Mutating a minibinder against a Bacillales Aha1-like domain

The target is a Bacillales protein containing an Activator of Hsp90 ATPase homologue 1/2-like C-terminal domain.

Target sequence: MNFDQRSVFIDADLDTVWKALTIDGSFSTWYAPGSEWTIPRLEAGEKAVFTLMPNEHNQLEEGEHVEMIFTIEEVIPNSRFSYSSDMDGLKFVFDLSPEEDGTRVHINMDGFELSLANLKAFAEGRELPNR

Starting binder, 94 residues: MSKKKKRILRILRKLKEDIEEMEEENKGDPEKLKRIERALEVIEELMEDIENNPDVVERLKEYMRELLKLLSKVATSFRKFLEDLLYIQYLVRR

Structure prediction before any mutation:
Amino acid sequence: MNFDQRSVFIDADLDTVWKALTIDGSFSTWYAPGSEWTIPRLEAGEKAVFTLMPNEHNQLEEGEHVEMIFTIEEVIPNSRFSYSSDMDGLKFVFDLSPEEDGTRVHINMDGFELSLANLKAFAEGRELPNR
Amino acid sequence: MSKKKKRILRILRKLKEDIEEMEEENKGDPEKLKRIERALEVIEELMEDIENNPDVVERLKEYMRELLKLLSKVATSFRKFLEDLLYIQYLVRR
């Protein structure tokens, strides 16, 4: 209860939540609807690509797109998925742990409360609360 | 100033306007107002840093983390701030 900004309880099993984090079509849906996240190989040392396109939320100009390259750091099934930005080295770490009948997901930084709420809704089969 | 710097500052001015709008919407919530006021300070510091210091890229990660931390607790449409901050980071490093 003292990590409510960095964690969320999800009423779904570890495998369901793991897939929501690591299958690129799933990740894209809850994290940034309308943006693309591509993971060609889910293995440490491989690259993941986040593609940012112009949309109603951002100030990219029409005809622009930004590709942000990440290196996958850790893939511990049903336990940890982490990656870092090739641009500045910022590391993102998602930890999963069993909690009662579901899964607790924790991220290593603030700023993801709305995205974590989306992850919860997605993994529970509900509509996303934040778009 | 360069075309790139002008563009980054324009994006930051729009972000500042959006955050000021949040300030109006949250006048009744002192804790959210404190976070919003701090976010405005951080944006102004970043704008000044971009304008005056060629090595701002070394501090960009800290600016980004601080803004994300502050805005994540007050924004109803957090995605727009995230995407513009990522875009600024891309532009600065390009």
């Amino acid at each position: 209860m003292n990590f409510d900004q960095r964690s969320v309880f999800i009423d779904a099993d570890l495998d369901t939540v793991w897939k929501a984090l690591t299958i690129d079509g799933s990740f894209s849906t809850w994290y940034a609807p309308g943006s693309e996240w591509t993971i060609p190989r889910l293995e440490a040392g491989e690259k993941a690509v986040f593609t940012l396109m112009p949309n109603e939320h951002n100030q990219l100009e029409e005809g622009e797109h930004v590709e942000m390259i990440f290196t996958i750091e850790e893939v511990i099934p049903n336990s940890r998925f982490s990656y870092s930005s090739d641009m500045d080295g910022l590391k993102f770490v998602f930890d999963l742990s069993p909690e009662e009948d579901g899964t607790r997901v924790h991220i290593n930084m603030d700023g993801f409360e709305l995205s974590l709420a989306n992850l919860k809704a997605f993994a529970e089969g509900r509509e996303l609360p934040n778009r | 100033m360069s075309k790139k710097k002008k563009r980054i500052l324009r994006i930051l001015r729009k972000l500042k306007e959006d955050i000021e709008e949040m300030e109006e919407e949250n006048k009744g919530d002192p804790e959210k107002l404190k976070r919003i006021e701090r976010a405005l300070e951080v944006i102004e510091e970043l704008m000044e840093d971009i304008e005056n210091n060629p090595d701002v890229v070394e501090r960009l990660k800290e600016y980004m983390r601080e803004l994300l931390k502050l805005l994540s607790k007050v924004a109803t449409s957090f995605r727009k701030f995230l995407e513009d901050l990522l875009y600024i980071q891309y532009l600065v490093r390009r």

The site includes hydrophobic strand residues of the target (F50, L52, V66, M68, F70, L90 and F92), a largely polar loop from N55 to E61, a loop carrying M87 and D88, and the stretch from D110 to L114. The binder starts out meeting it mainly through helix 4, with help from helices 1 and 3. All structures here, and all verdicts on whether binding rises, falls or holds, come from computation rather than experiment. Each trial mutates the current lead, meaning the best design so far, and is compared with it.

Trial 1. R7→H in helix 1 and R79→S in helix 4 together rank worse, so the starting design stays. Binder R7 normally forms a salt bridge with target E61, while binder R79 lies against target A32 and H57 and hydrogen-bonds to the backbone of P33. The mutant cannot be placed reliably, so its contacts are unknown. Losing these long, charged side chains may be the problem, but the blame cannot be divided between them.

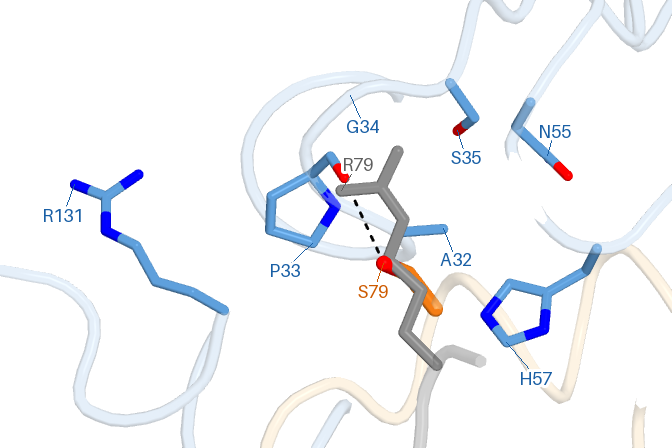
R79→S near target A32, P33 and H57, with the old side chain gray, the new one orange and target residues blue. These views use one predicted model apiece and draw its polar contacts as dashes; the text counts only contacts that most of the models share.

Trial 2. L86→W in helix 4 is expected to enhance affinity greatly, and becomes the current lead. The leucine rests against target M68 alone, whereas tryptophan also reaches F50, F70 and F92 and hydrogen-bonds to D88. Binder L82 gains contact with target F112 too. The likely explanation is that leucine underfills an aromatic pocket, and the indole supplies both a broad nonpolar face and an NH for the nearby aspartate.

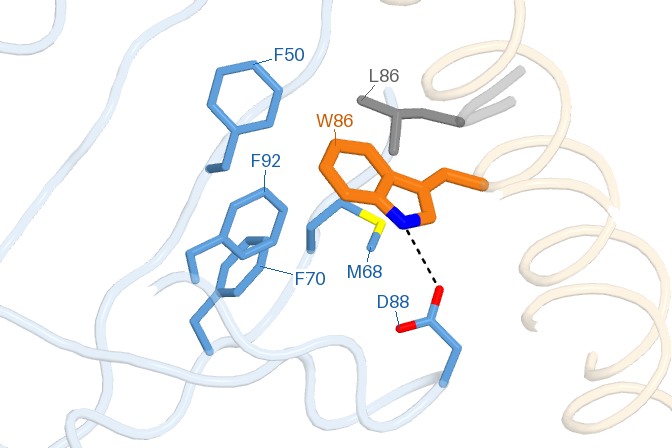
L86→W with target F50, M68, F70, D88 and F92.

Trial 3. Q89→E in helix 4 is predicted to be tolerated, with no gain, and is not kept. The glutamine touches target M87 and hydrogen-bonds to D88. Glutamate lies against both, but loses the hydrogen bond and puts a negative charge beside D88. That looks unfavorable, and the contacts do not explain why it costs so little.

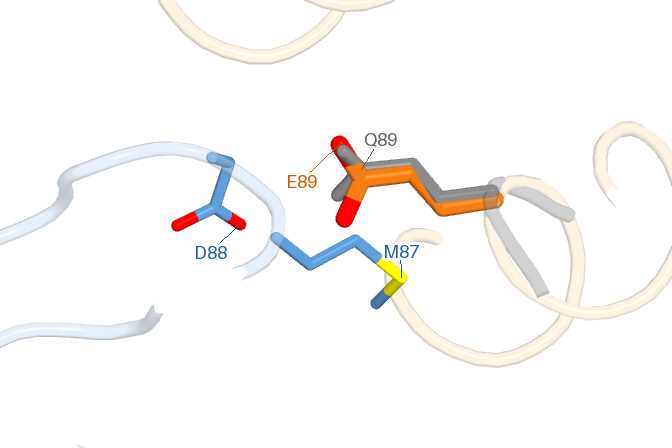
Q89→E beside target M87 and D88.

Trial 4. E83→D in helix 4 ranks about the same, so glutamate stays. Both acids contact target L52 and N58 and hydrogen-bond to N55 and N58. In this background, the shorter side chain can apparently still present its carboxylate to the asparagine amides.

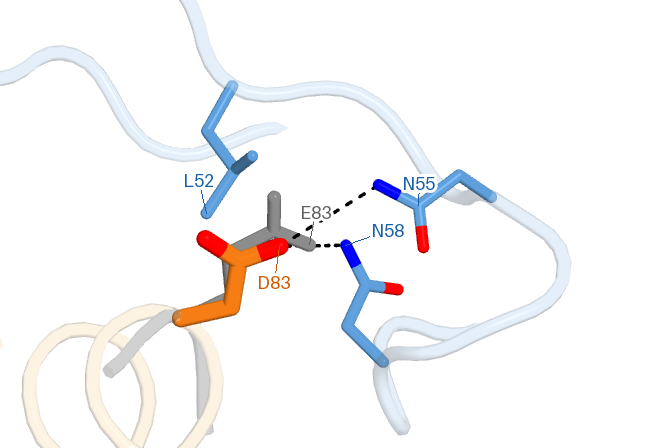
E83→D with target L52, N55 and N58.

Trial 5. With S72→V in helix 3, the design is less likely to bind, by the model, and the current lead stands. With serine here, the binder makes a backbone-to-backbone hydrogen bond to target G111. Valine only grazes D110 and G111, and binder L82 loses target F112. A branched side chain may hinder the close approach of the two backbones.

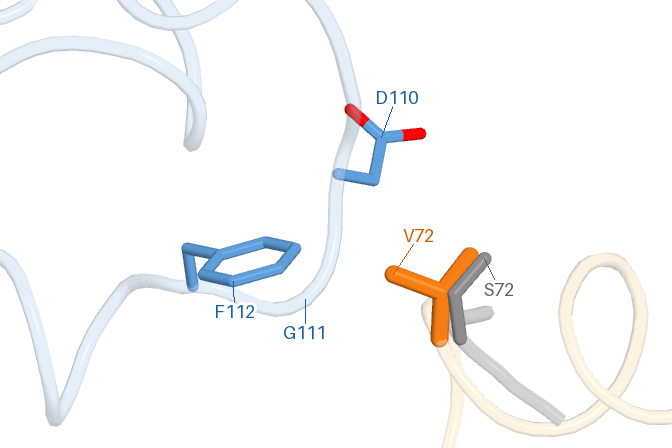
S72→V near target D110, G111 and F112.

Trial 6. F78→L in helix 4 is predicted to stabilize the complex and is carried forward. The phenylalanine lies against target G111 and F112, while leucine contacts G111 and forms a backbone hydrogen bond with it. Binder M64 gains target D88, and binder L82 gains target F92. There are losses too, including the bond from binder S72 to target G111 and the contact of binder W86 with target F50. The smaller side chain may let the helix settle better overall.

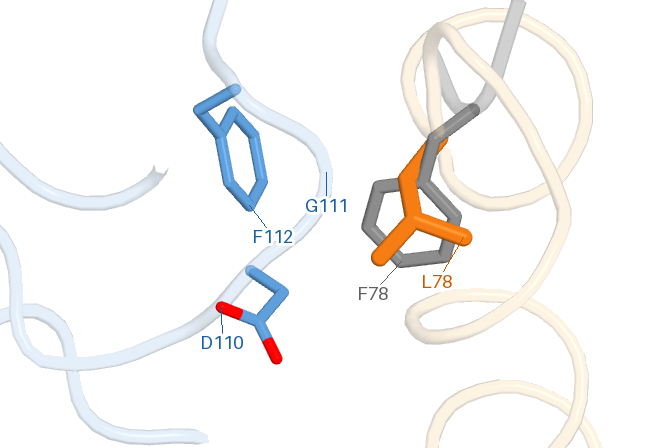
F78→L beside target D110, G111 and F112.

Trial 7. S72→R in helix 3, combined with R93→V in helix 4, is predicted to be severely damaging, and both are dropped. Binder S72 sits against target D110, but arginine here ends up near the like charge of target R6. Binder R93 lies along target M87, whereas valine finds no consistent partner. Repulsion and lost packing could each contribute.

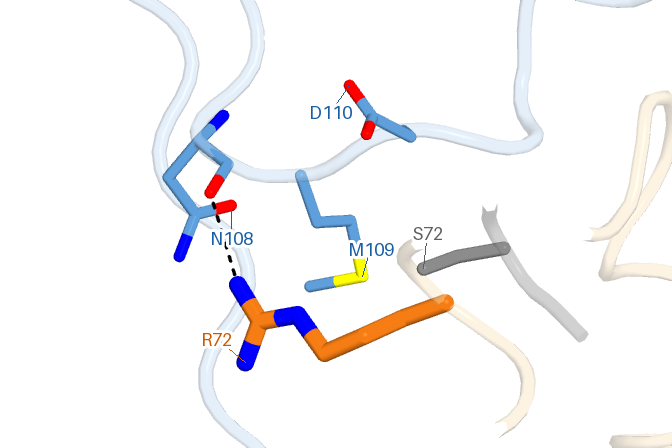
S72→R with target N108, M109 and D110.

Trial 8. K61→R in helix 3 leaves predicted affinity essentially unchanged and is not adopted. Both residues lie against target D88, and arginine adds a hydrogen bond to its backbone. Either long, positive side chain seems to suit this acidic spot, with no evident benefit from the extra bond.

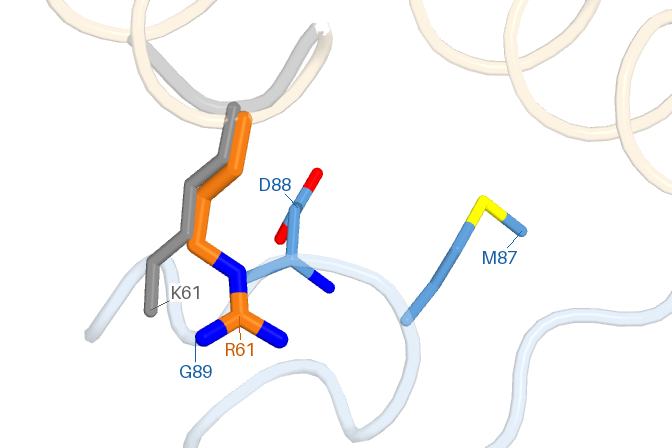
K61→R near target M87, D88 and G89.

Trial 9. S72→V, now on the lead containing L78, ranks far worse and is discarded. Valine touches target D110 just as serine does, but binder K61 and M64 both lose target D88, and binder I11 loses its backbone hydrogen bond to target Q59. This suggests that extra bulk at 72 shifts the binder and disturbs contacts well away from the mutation.

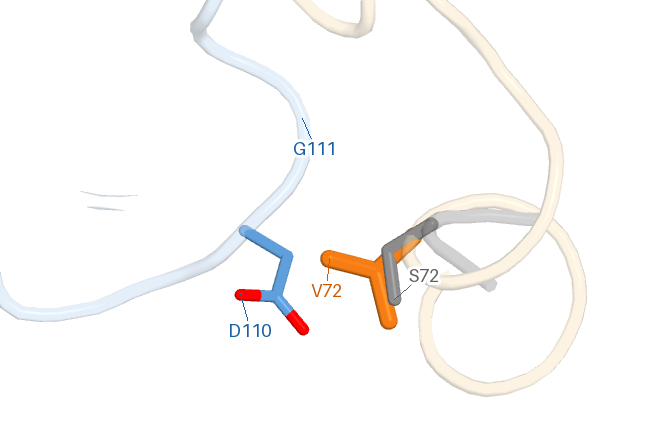
S72→V beside target D110 and G111.

Trial 10. E83→D and D84→R, both in helix 4, are expected to reduce affinity and are not kept. Position 83 retains target L52 but loses its hydrogen bonds to N55 and N58. Binder D84 hydrogen-bonds to both the backbone and side chain of target Q59, whereas arginine lies against H57 and N58 and bonds to the H57 backbone. Binder Y87 also loses target Q59. Since E83→D was neutral on an earlier lead, D84→R is the likelier cause, though it is not tested alone.

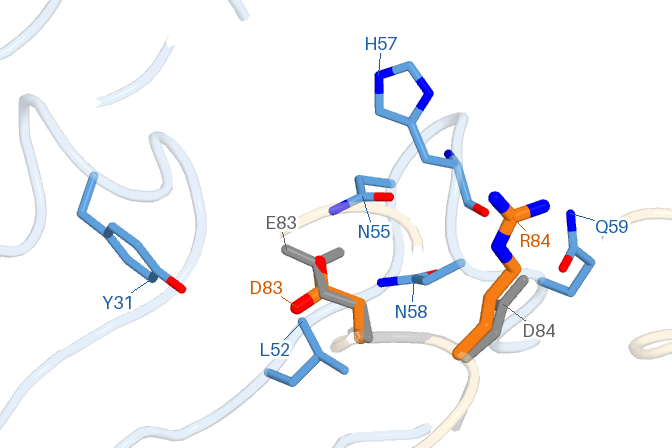
E83→D and D84→R with target L52, N55, H57, N58 and Q59.

Trial 11. After R10→N in helix 1, the design is about as likely to bind, by the model, and the current lead is unchanged. The arginine's salt bridge to target E61 gives way to a faint contact with Q59. That bridge appears dispensable, perhaps because binder R7 can also pair with the same glutamate.

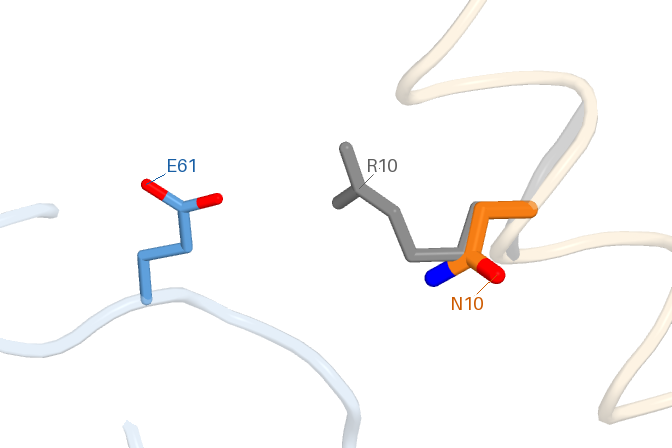
R10→N near target E61.

Trial 12. T76→I, in the loop before helix 4, ranks level with the current lead and is set aside. Threonine only brushes target G111, E113 and L114, while isoleucine makes firmer contact with L114. The nonpolar pairing is chemically sensible, but may bury too little surface to matter.

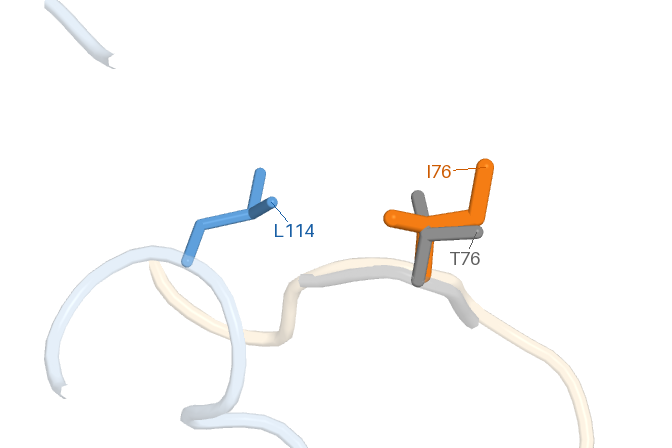
T76→I beside target L114.

Trial 13. D84→L in helix 4 is predicted to destabilize the complex, so aspartate stays. Leucine keeps contact with target N58 but cannot hydrogen-bond through its side chain, and the bonds to Q59 disappear. Binder I11 and Y87 also lose interactions with target Q59, and binder E83 loses its bond to target N58. As trial 10 hinted, D84 seems to hold this loop where its neighbors can use it.

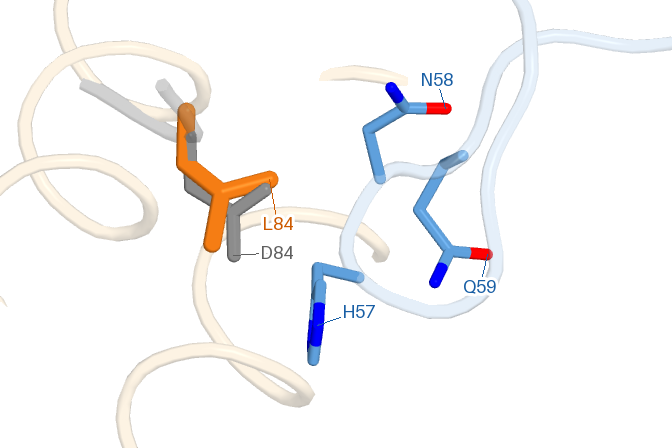
D84→L with target H57, N58 and Q59.

Trial 14. R65→H in helix 3 and T76→E in the loop are jointly predicted to be advantageous, and both enter the current lead. Binder R65 only skims target D88, G89 and L90, while histidine hydrogen-bonds to the D88 backbone. Glutamate at 76, like threonine, makes only glancing contact around target G111 and L114. Elsewhere, binder R79 gains a hydrogen bond to target H57, and binder W86 regains target F50. The histidine's bond is a plausible contributor, but neither mutation is tested separately.

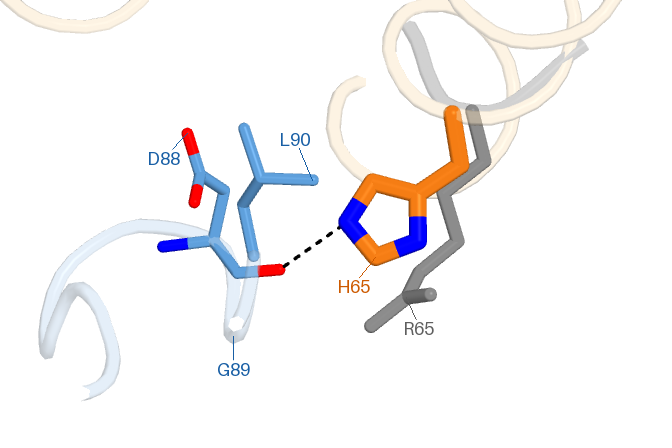
R65→H with target D88, G89 and L90.

Trial 15. I11→V in helix 1 is predicted to be tolerated without improving anything, and isoleucine is retained. Both residues lie against target Q59 and hydrogen-bond to it through their backbone. Trimming a methyl group need not disturb a main-chain bond, which probably explains the tie.

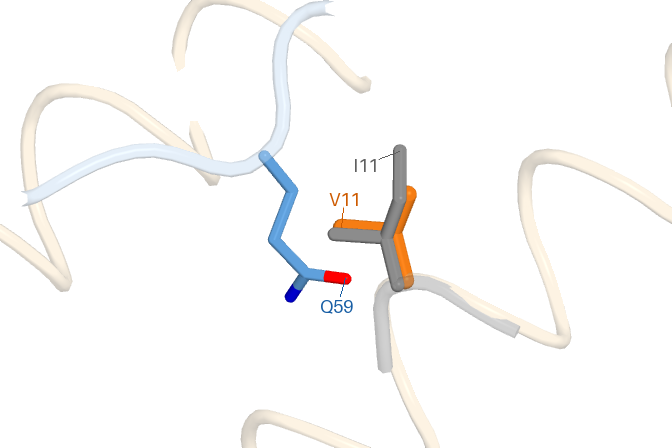
I11→V beside target Q59.

Trial 16. S72→G in helix 3 ranks better and becomes the current lead. Serine's contact with target D110 fades to a light touch on D110 and G111, while binder E76 gains a backbone-to-backbone hydrogen bond with target E113. Binder L78 and W86 lose target F112 and M87, respectively. Glycine usually costs helix stability, but alongside the valine and arginine results, this suggests that clearance matters more here than side-chain contact.

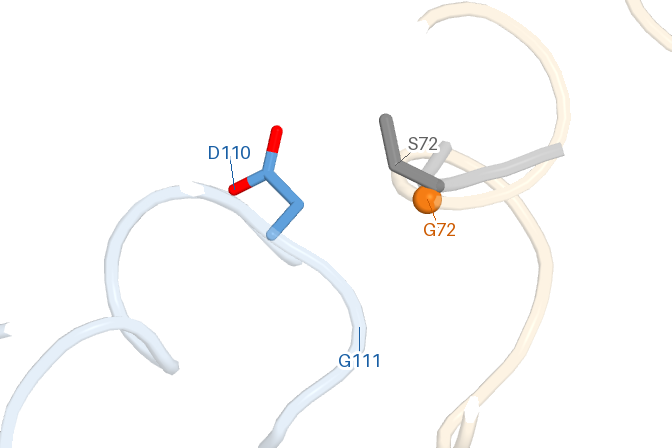
S72→G near target D110 and G111.

The best design carries R65→H, S72→G, T76→E, F78→L and L86→W. It ranks far better than the start, and its interface is predicted with confidence.

Final binder: MSKKKKRILRILRKLKEDIEEMEEENKGDPEKLKRIERALEVIEELMEDIENNPDVVERLKEYMHELLKLLGKVAESLRKFLEDLWYIQYLVRR

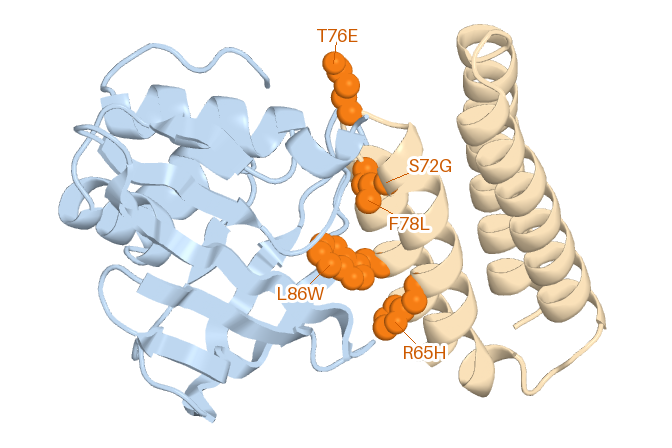
The final complex, with the target pale blue, the binder pale orange and side chains that differ from the start shown as orange spheres.

The predictions favor a large aromatic at binder position 86, where tryptophan fills the pocket of target F50, M68, F70 and F92 and hydrogen-bonds to D88. They also favor acids facing the target's polar loop: aspartate at binder 84 for Q59, and glutamate or aspartate at binder 83 for N55 and N58. Near target D110 and G111, less bulk is preferred, with glycine at binder 72 and leucine over phenylalanine at 78. Histidine at binder 65 and glutamate at 76 are supported only as a pair. Binder L82, Y87 and Y90 add packing in the model but are untested, while positions 10, 11, 61 and 89 accept the substitutions tried.

The predictions argue against valine at binder 72 and against giving up the hydrogen bonds of binder D84. They also suggest caution with arginine at 72 and with replacing binder R7, R79 or R93, although that evidence comes only from paired mutations.